Client: The target is protein unc-45 homolog A, possibly just one domain of it: MSQDSSALREEGNNHFKAGDVQQALTCYTKALKISDCPSESAVLYRNRSACYLKLEDYTKAEEDATKSLDVDPGDIKARFRRAQALQKLGRLDQAFMDVQKCAQLEPKNKAFQDLLRQLGAQIQQKATQLSSTDSRVQQMFKLLLDSSAPIADRQKAAQNLVVLSREDAGAEQIFRNDGVKLLQNLLESKQEELILSALRTLVGLCTGHQSRTEFGHP

The starting minibinder has 68 residues: MSNREELMARVQALLDTGKPTPVAREMLEEAQEALRGSPGLPEEWQQWIYNFLEWFIRMMEKEVAAAS

The predicted pose of the binder on its target:
């Protein structure tokens, strides 16, 4: 049993080195089904996570790297592979934490330092964009809630809100600043253009913005 | 099944009546698109959107009923 799993792991390793990623994935999956040794399973999960990275299945890459780390928290390879998957999934804070731990263990590793710097820049850029967009969103909310404003001005502000909903920072701030109550108010207004803009804003919020999905989780 | 599938069915039923005005039809079509896109969001966001659209759809159902 363990000999069969080890043979499959080695066959998978050979396929991976040859660039035959799908066959390597198949070998590691078969080995996992027959493995009954936690430490061997951790290595298999780590190796399969590398396959999923090359196949650009970042969700499954993260899952397998996590399963490996649950058994061997000190596995730098598994942790770095999870950080790479998390980066592609837009889960930048978690990716930064993982690569930071890798860099603590190997401070001179260029790949770890490069990813750490790249993630730091991505996090900073997102924070800067959120701050700028917050002012725009608050301005739009103030105008939209002003029932004494001319309807044409409110309609223009509602159209601008639709545009903001398609930006990562704008969508985050619409959701987090009680945007559902604002949009409900627009629907109850009985003004057709405001109702259309509210619905279009919902469509913008529903478009697959990866970083909104990550940072919108409780 | 429950929230999303029920709301989708109610929107389609309103569209199938042929009673909505062209503007109301456009509104229902946008709601339909939002429902199609909602599973890609976190569950908390989905609940907010479904509550929001339920109020809209209920209002549209009342208006279609009143116009008969």
């Amino acid at each position: 049993m363990s000999q069969d799993s080890s043979a499959l792991r080695e066959e998978g390793n050979n396929h991976f080195k040859a660039g035959d990623v799908q066959q390597a994935l198949t070998c590691y999956t078969k080995a996992l089904k027959i493995s009954d040794c936690p430490s061997e399973s951790a290595v298999l999960y780590r190796n399969r996570s590398a396959c999923y990275l090359k196949l650009e299945d970042y969700t499954k890459a993260e899952e397998d790297a996590t399963k490996s780390l649950d058994v061997d928290p000190g596995d730098i390879k598994a942790r770095f592979r999870r950080a790479q998957a998390l980066q592609k999934l837009g889960r930048l804070d978690q990716a930064f934490m993982d690569v930071q731990k890798c860099a603590q263990l190997e401070p001179k590793n260029k790949a770890f330092q490069d990813l750490l710097r790249q993630l730091g820049a991505q996090i900073q850029q997102k924070a800067t964009q959120l701050s700028s967009t917050d002012s725009r969103v608050q301005q739009m909310f103030k105008l939209l809630l002003d029932s004494s404003a001319p309807i044409a001005d409110r309609q223009k502000a509602a159209q601008n809100l639709v545009v903001l909903s398609r930006e990562d920072a704008g969508a985050e701030q619409i959701f987090r600043n009680d945007g559902v109550k604002l949009l409900q108010n627009l629907l109850e207004s009985k003004q057709e253009e405001l109702i259309l803009s509210a619905l279009r804003t919902l469509v913008g919020l529903c478009t697959g913005h990866q970083s909104r999905t990550e940072f919108g989780h409780p | 099944m429950s929230n999303r599938e029920e709301l989708m069915a109610r929107v389609q039923a309103l569209l199938d009546t042929g009673k909505p005005t062209p503007v109301a039809r456009e509104m229902l079509e946008e709601a339909q698109e939002a429902l199609r896109g909602s599973p890609g969001l976190p569950e908390e966001w989905q609940q907010w959107i479904y509550n929001f659209l339920e109020w809209f759809i209920r209002m549209m159902e009342k208006e279609v009923a009143a116009a008969s």

Where do they meet?

Consultant: Binder helices 2 and 3 and the loop between them lie against a helical target surface. It includes hydrophobic F175, V180, L187, I195, L196, L199, L202, V203 and C206, alongside charged E172, R176, E192 and R200. Positions up to 68 here are the binder's, and higher ones are the target's. All structures and effects are computed predictions, judged at the interface rather than measured. Each design is compared with the parent sequence, the best one so far.

Client: What does E26L+A34G do? In helix 2, E26 touches L196 and forms a salt bridge with R200, while A34 rests against L202 and V203.

Consultant: That design is less likely to bind, by the model. L26 keeps L196 but cannot pair with R200, and G34 only grazes V203 and C206. The lost charge pair or glycine's missing methyl group could be responsible.

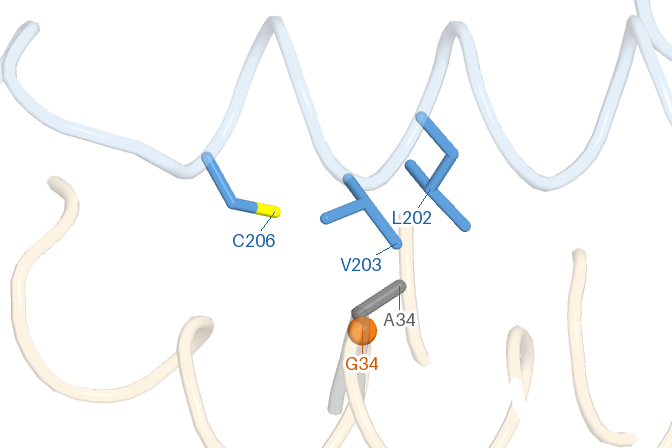
A34G beside target L202, V203 and C206, with the old side chain in gray, the new in orange and target residues in blue. Only one of the repeated predictions is pictured each time, with dashes for its possible hydrogen bonds; the text follows the consensus of the predictions, so the two can differ.

Client: And A34K+F52Q? Besides A34, this changes F52 in helix 3, which lies against V180, Q184 and L187.

Consultant: The predicted loss is large, and the binder cannot be placed reliably. Both mutations bring polar groups to mostly hydrophobic surface, so either could be the cause.

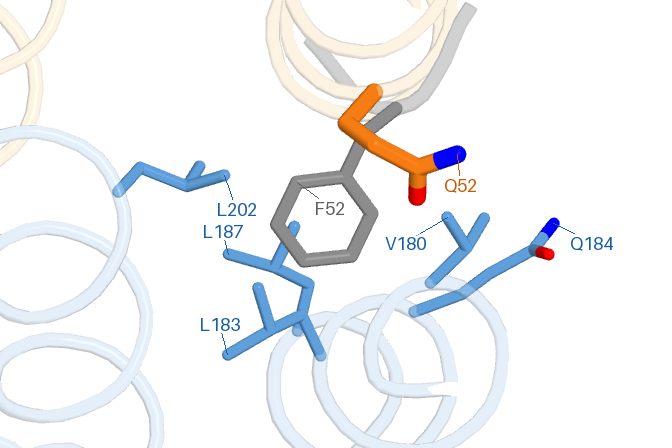
F52Q with target V180, L183, Q184, L187 and L202.

Client: E30 touches L199 and R200, pairing with the arginine's charge. What about E30D?

Consultant: By the model, it is far less likely to bind. D30 retains the salt bridge but loses the L199 contact. The shorter side chain probably holds its charge awkwardly near hydrophobic surface, and aspartate also suits helices less well.

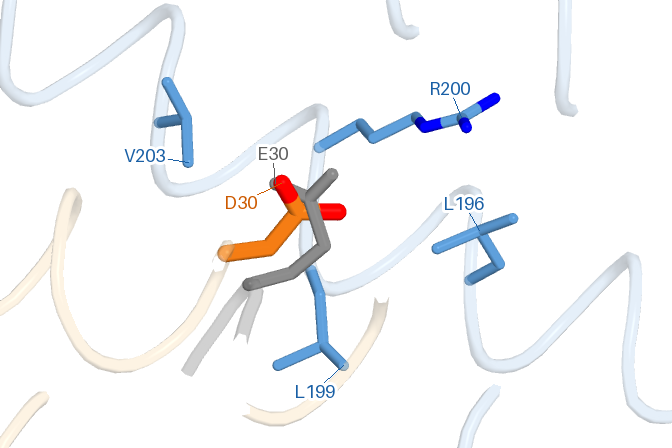
E30D near target L199 and R200.

Client: In the loop, L41 contacts L205 and C206. How does L41F fare?

Consultant: It gives a predicted loss. F41 keeps both partners and adds F175 and F215, so the contacts don't explain the result.

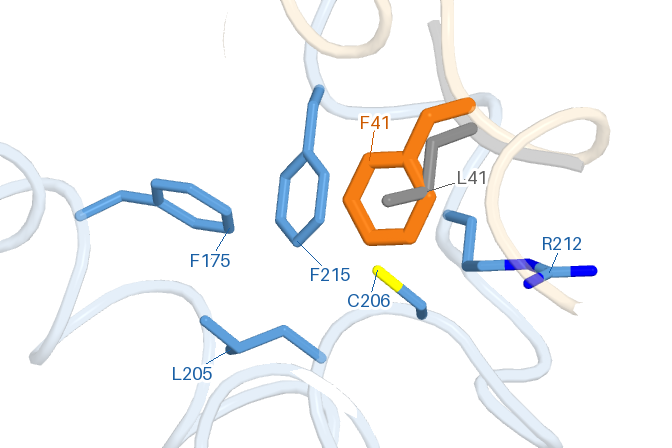
L41F among target F175, L205, C206 and F215.

Client: W55, in helix 3, only brushes E188. What happens with W55V?

Consultant: This is a predicted gain, and the design becomes the parent sequence. V55 settles against L187. A compact hydrophobic group seems to fit beside that leucine better than the bulky ring does.

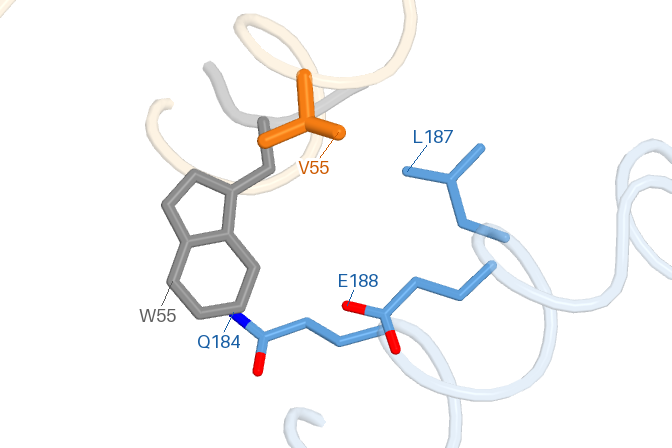
W55V beside target Q184, L187 and E188.

Client: What about A31Y, where the helix 2 alanine just reaches L199?

Consultant: The model makes it less likely to bind. Y31 finds no lasting partner. L41 and W45 gain contacts, but F52 loses L183 and L202, and P42 loses H217. The ring may be nudging the binder out of position.

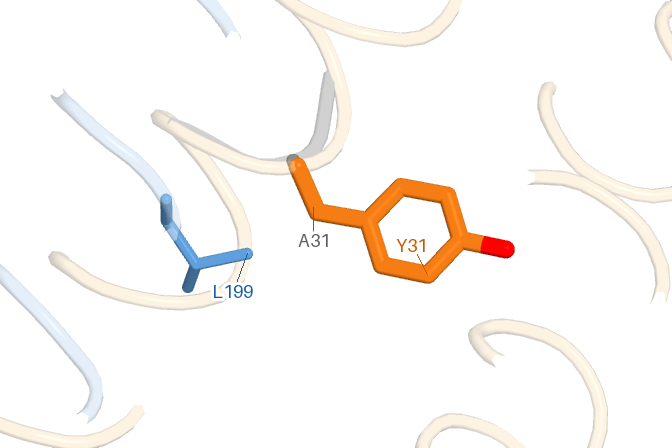
A31Y near target L199.

Client: E33 leans on V203 from helix 2. Does E33F matter?

Consultant: The prediction is essentially unchanged, so the parent sequence stays. F33 also touches V203, while P42 slips off H217. This contact apparently accepts either a charged or an aromatic side chain.

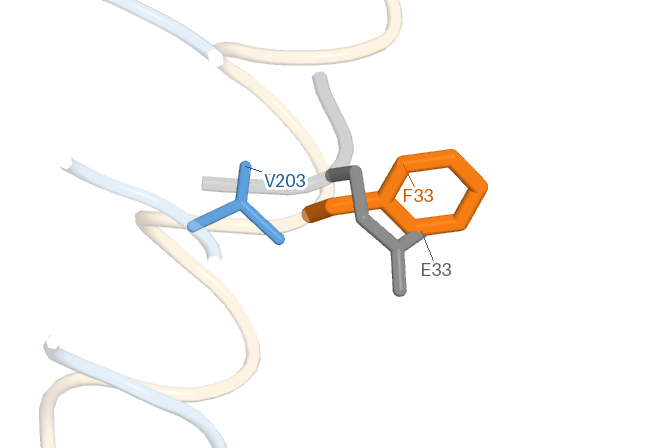
E33F next to target V203.

Client: Take A34G+F52T. A34 contacts L202 and V203, and F52 now touches L183, Q184, L187 and L202.

Consultant: A loss is predicted. G34 only skims its neighbors, and P42 leaves H217. T52 hydrogen-bonds to Q184 but gives up the leucines. That bond probably cannot replace the hydrophobic packing, though the two mutations can't be separated.

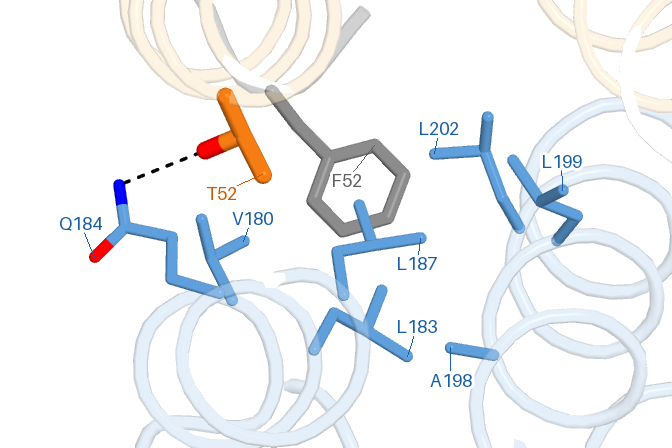
F52T with target L183, Q184, L187 and L202.

Client: What does P42A do to the loop, where the proline touches H217?

Consultant: The design is about as likely to bind, by the model, and isn't kept. A42 meets T213 instead, and W45 picks up G216. The H217 contact looks dispensable.

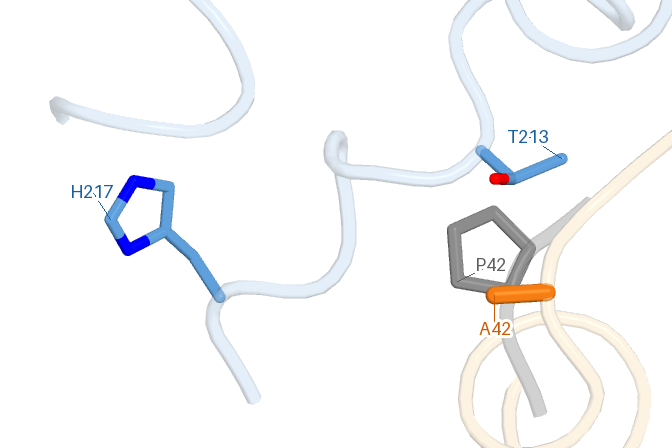
P42A near target T213 and H217.

Client: How about E30A+W45R? E30 has its L199 contact and R200 salt bridge, and W45 in helix 3 rests on F175.

Consultant: The model finds this more likely to bind, and both mutations enter the parent sequence. A30 keeps L199 without the salt bridge. R45 stays on F175 and pairs with E172, although it sits near the like-charged R176. L41 gains F175, I49 gains C206, and P42 loses H217. The new charge pair or alanine's preference for helices may help, but neither mutation can take the credit alone.

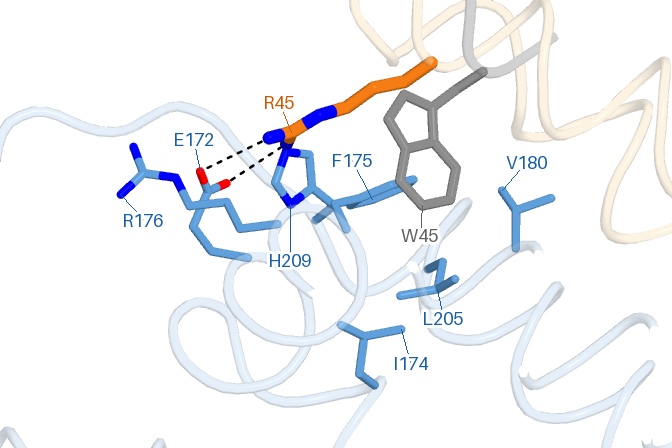
W45R beside target E172, F175 and R176.

Client: With R45 on E172 and F175, and F56 of helix 3 against L187 and L199, what does R45K+F56W give?

Consultant: It comes out as a predicted loss. Both new residues keep those partners, yet E26 loses L196, I49 loses L202 and V55 loses L187. The larger tryptophan may prop the surfaces apart, though lysine could contribute.

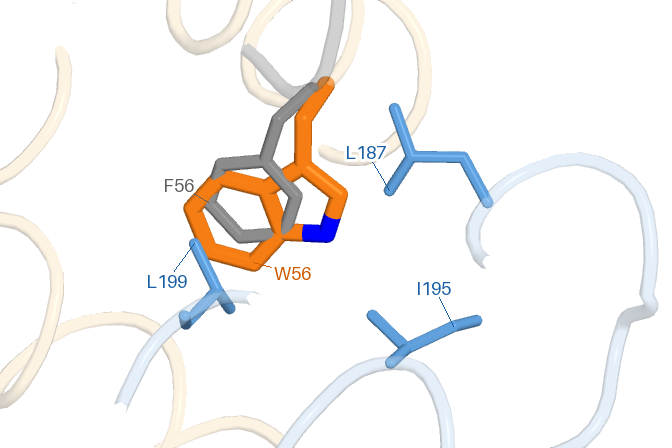
F56W with target L187, I195 and L199.

Client: And F56L+M59Q? F56 touches those two leucines, and M59, further along helix 3, touches I195.

Consultant: This design is less likely to bind, according to the model. L56 still reaches both leucines, while Q59 has no stable contact. Leucine may fill the space less completely than phenylalanine, but glutamine's share is unknown.

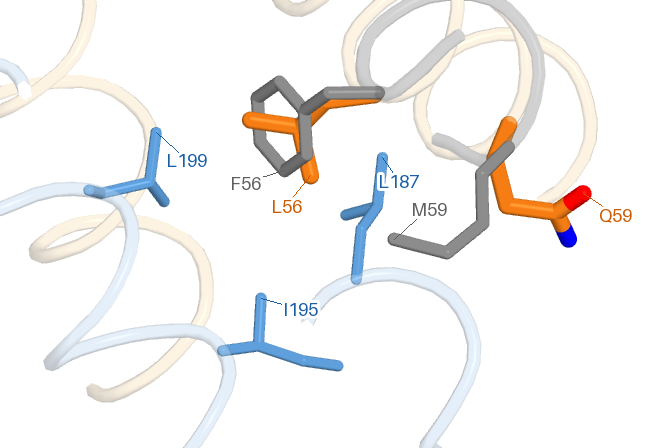
F56L+M59Q near target L187, I195 and L199.

Client: What does A31W do at the alanine that grazes L199?

Consultant: It brings a large predicted loss, with no trustworthy binding arrangement. Together with tyrosine, this suggests that position 31 lacks room for an aromatic ring.

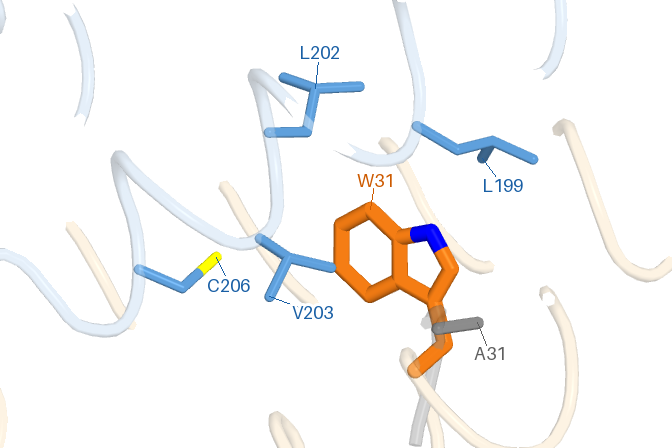
A31W with target L199, L202, V203 and C206.

Client: What about A34E alone, at the contact with L202 and V203?

Consultant: By the model, binding becomes much less likely, and the binder's placement is uncertain. Glutamate probably forces bulk and charge into a snug hydrophobic spot. That fits the lysine and glycine designs too, although they carry second mutations.

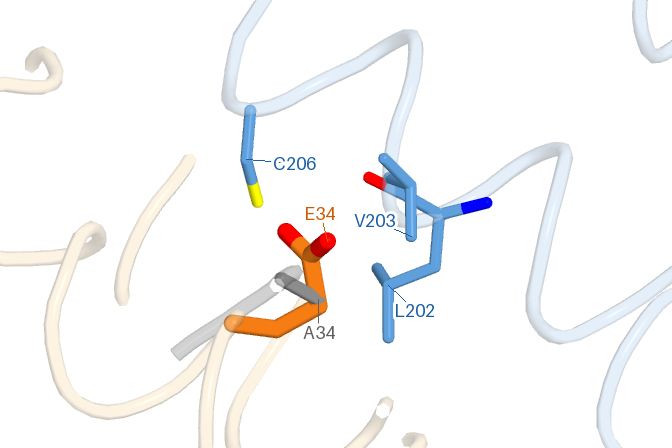
A34E against target L202, V203 and C206.

Client: M59 rests against I195. How does M59K do?

Consultant: It yields a predicted gain and joins the parent sequence. K59 only brushes L187 and I195, while F52 gains V180. The binder may seat slightly differently, but the lysine's own contacts don't explain the gain.

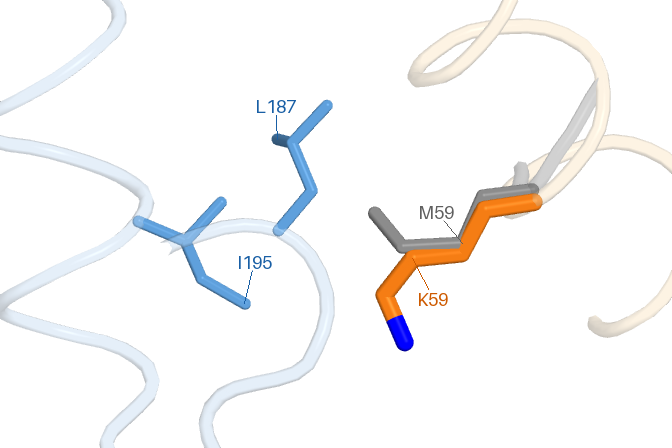
M59K near target L187 and I195.

Client: Consider R45K+F56G, with R45 on E172 and F175, and F56 on L187 and L199.

Consultant: The model shows a large loss. The binder shifts, K45 keeps F175 but not E172, and G56 has no consistent partner. M27 loses E192, F52 loses L199 and V55 loses L187. Removing the ring probably leaves a cavity and loosens the helix, though the lysine's effect isn't isolated.

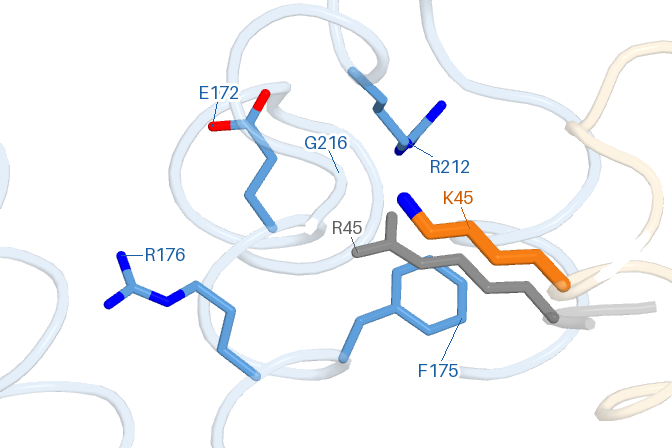
R45K with target E172, F175, R176 and R212.

Client: What if R45E reverses the charge that pairs with E172, beside F175 and R176?

Consultant: There is no real predicted change, and the parent sequence stands. E45 stays on F175 and pairs with R212 instead, while I49 gains F175. With both charges nearby on the target, either sign can apparently find a partner.

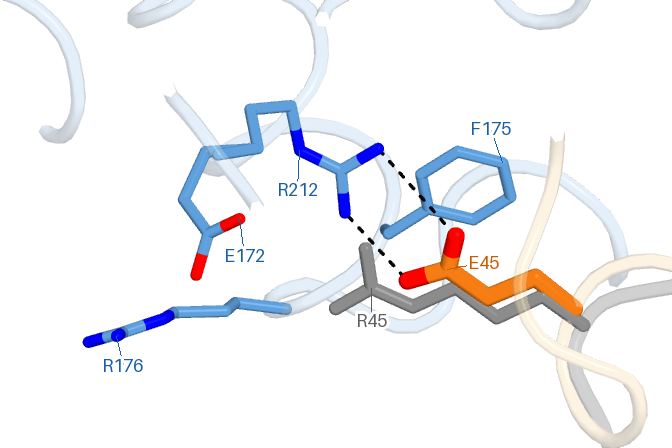
R45E among target E172, F175, R176 and R212.

Client: I49, in helix 3, contacts L202 and C206. What about I49V?

Consultant: The prediction is about level, so the mutation isn't carried forward. V49 keeps both contacts, suggesting that isoleucine's extra carbon adds little.

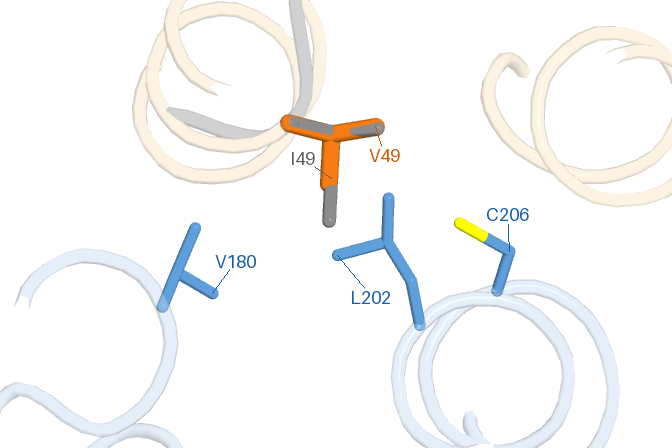
I49V beside target V180, L202 and C206.

Client: Which design is best overall?

Consultant: It carries E30A+W45R+W55V+M59K. By the model, it is far more likely to bind than the starting design, and its interface is confidently predicted.

Its sequence is: MSNREELMARVQALLDTGKPTPVAREMLEAAQEALRGSPGLPEERQQWIYNFLEVFIRKMEKEVAAAS

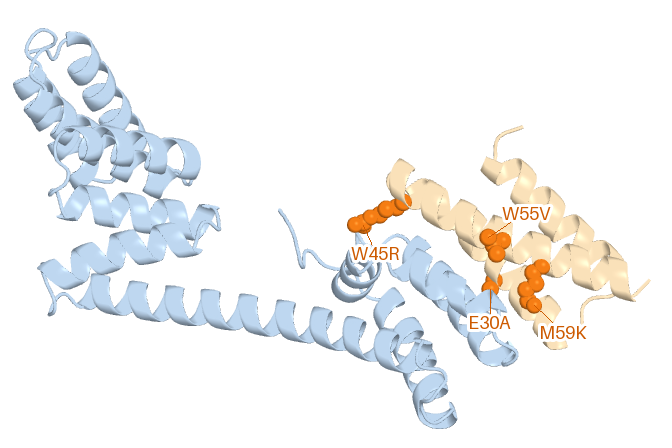
The final complex, with the target in pale blue, the binder in pale orange and side chains that differ from the start as orange spheres.

Client: So what does this target want from a binder?

Consultant: The predictions favor a closely fitted hydrophobic center. Binder F52 spans target V180, L183, L187, L199 and L202, with F56 on L187 and L199 and a compact V55 on L187. Designs replacing either phenylalanine all show predicted losses, though always alongside another mutation. M27, W48 and L53 add packing, but no design varies them.

Helix 2 favors alanine at 31 and 34, facing L199, L202 and V203. At 30, alanine keeps the L199 contact and the salt bridge appears optional, while E26 still pairs with R200. Leucine is preferred to phenylalanine at 41, and lysine to methionine at 59. Position 45 accepts arginine or glutamate lying against F175, and 33, 42 and 49 tolerate the substitutions tried.

The predictions argue against aspartate at 30, aromatic rings at 31 and charge at 34, and, less certainly, against glycine at 34 or 56 and polar side chains at 52.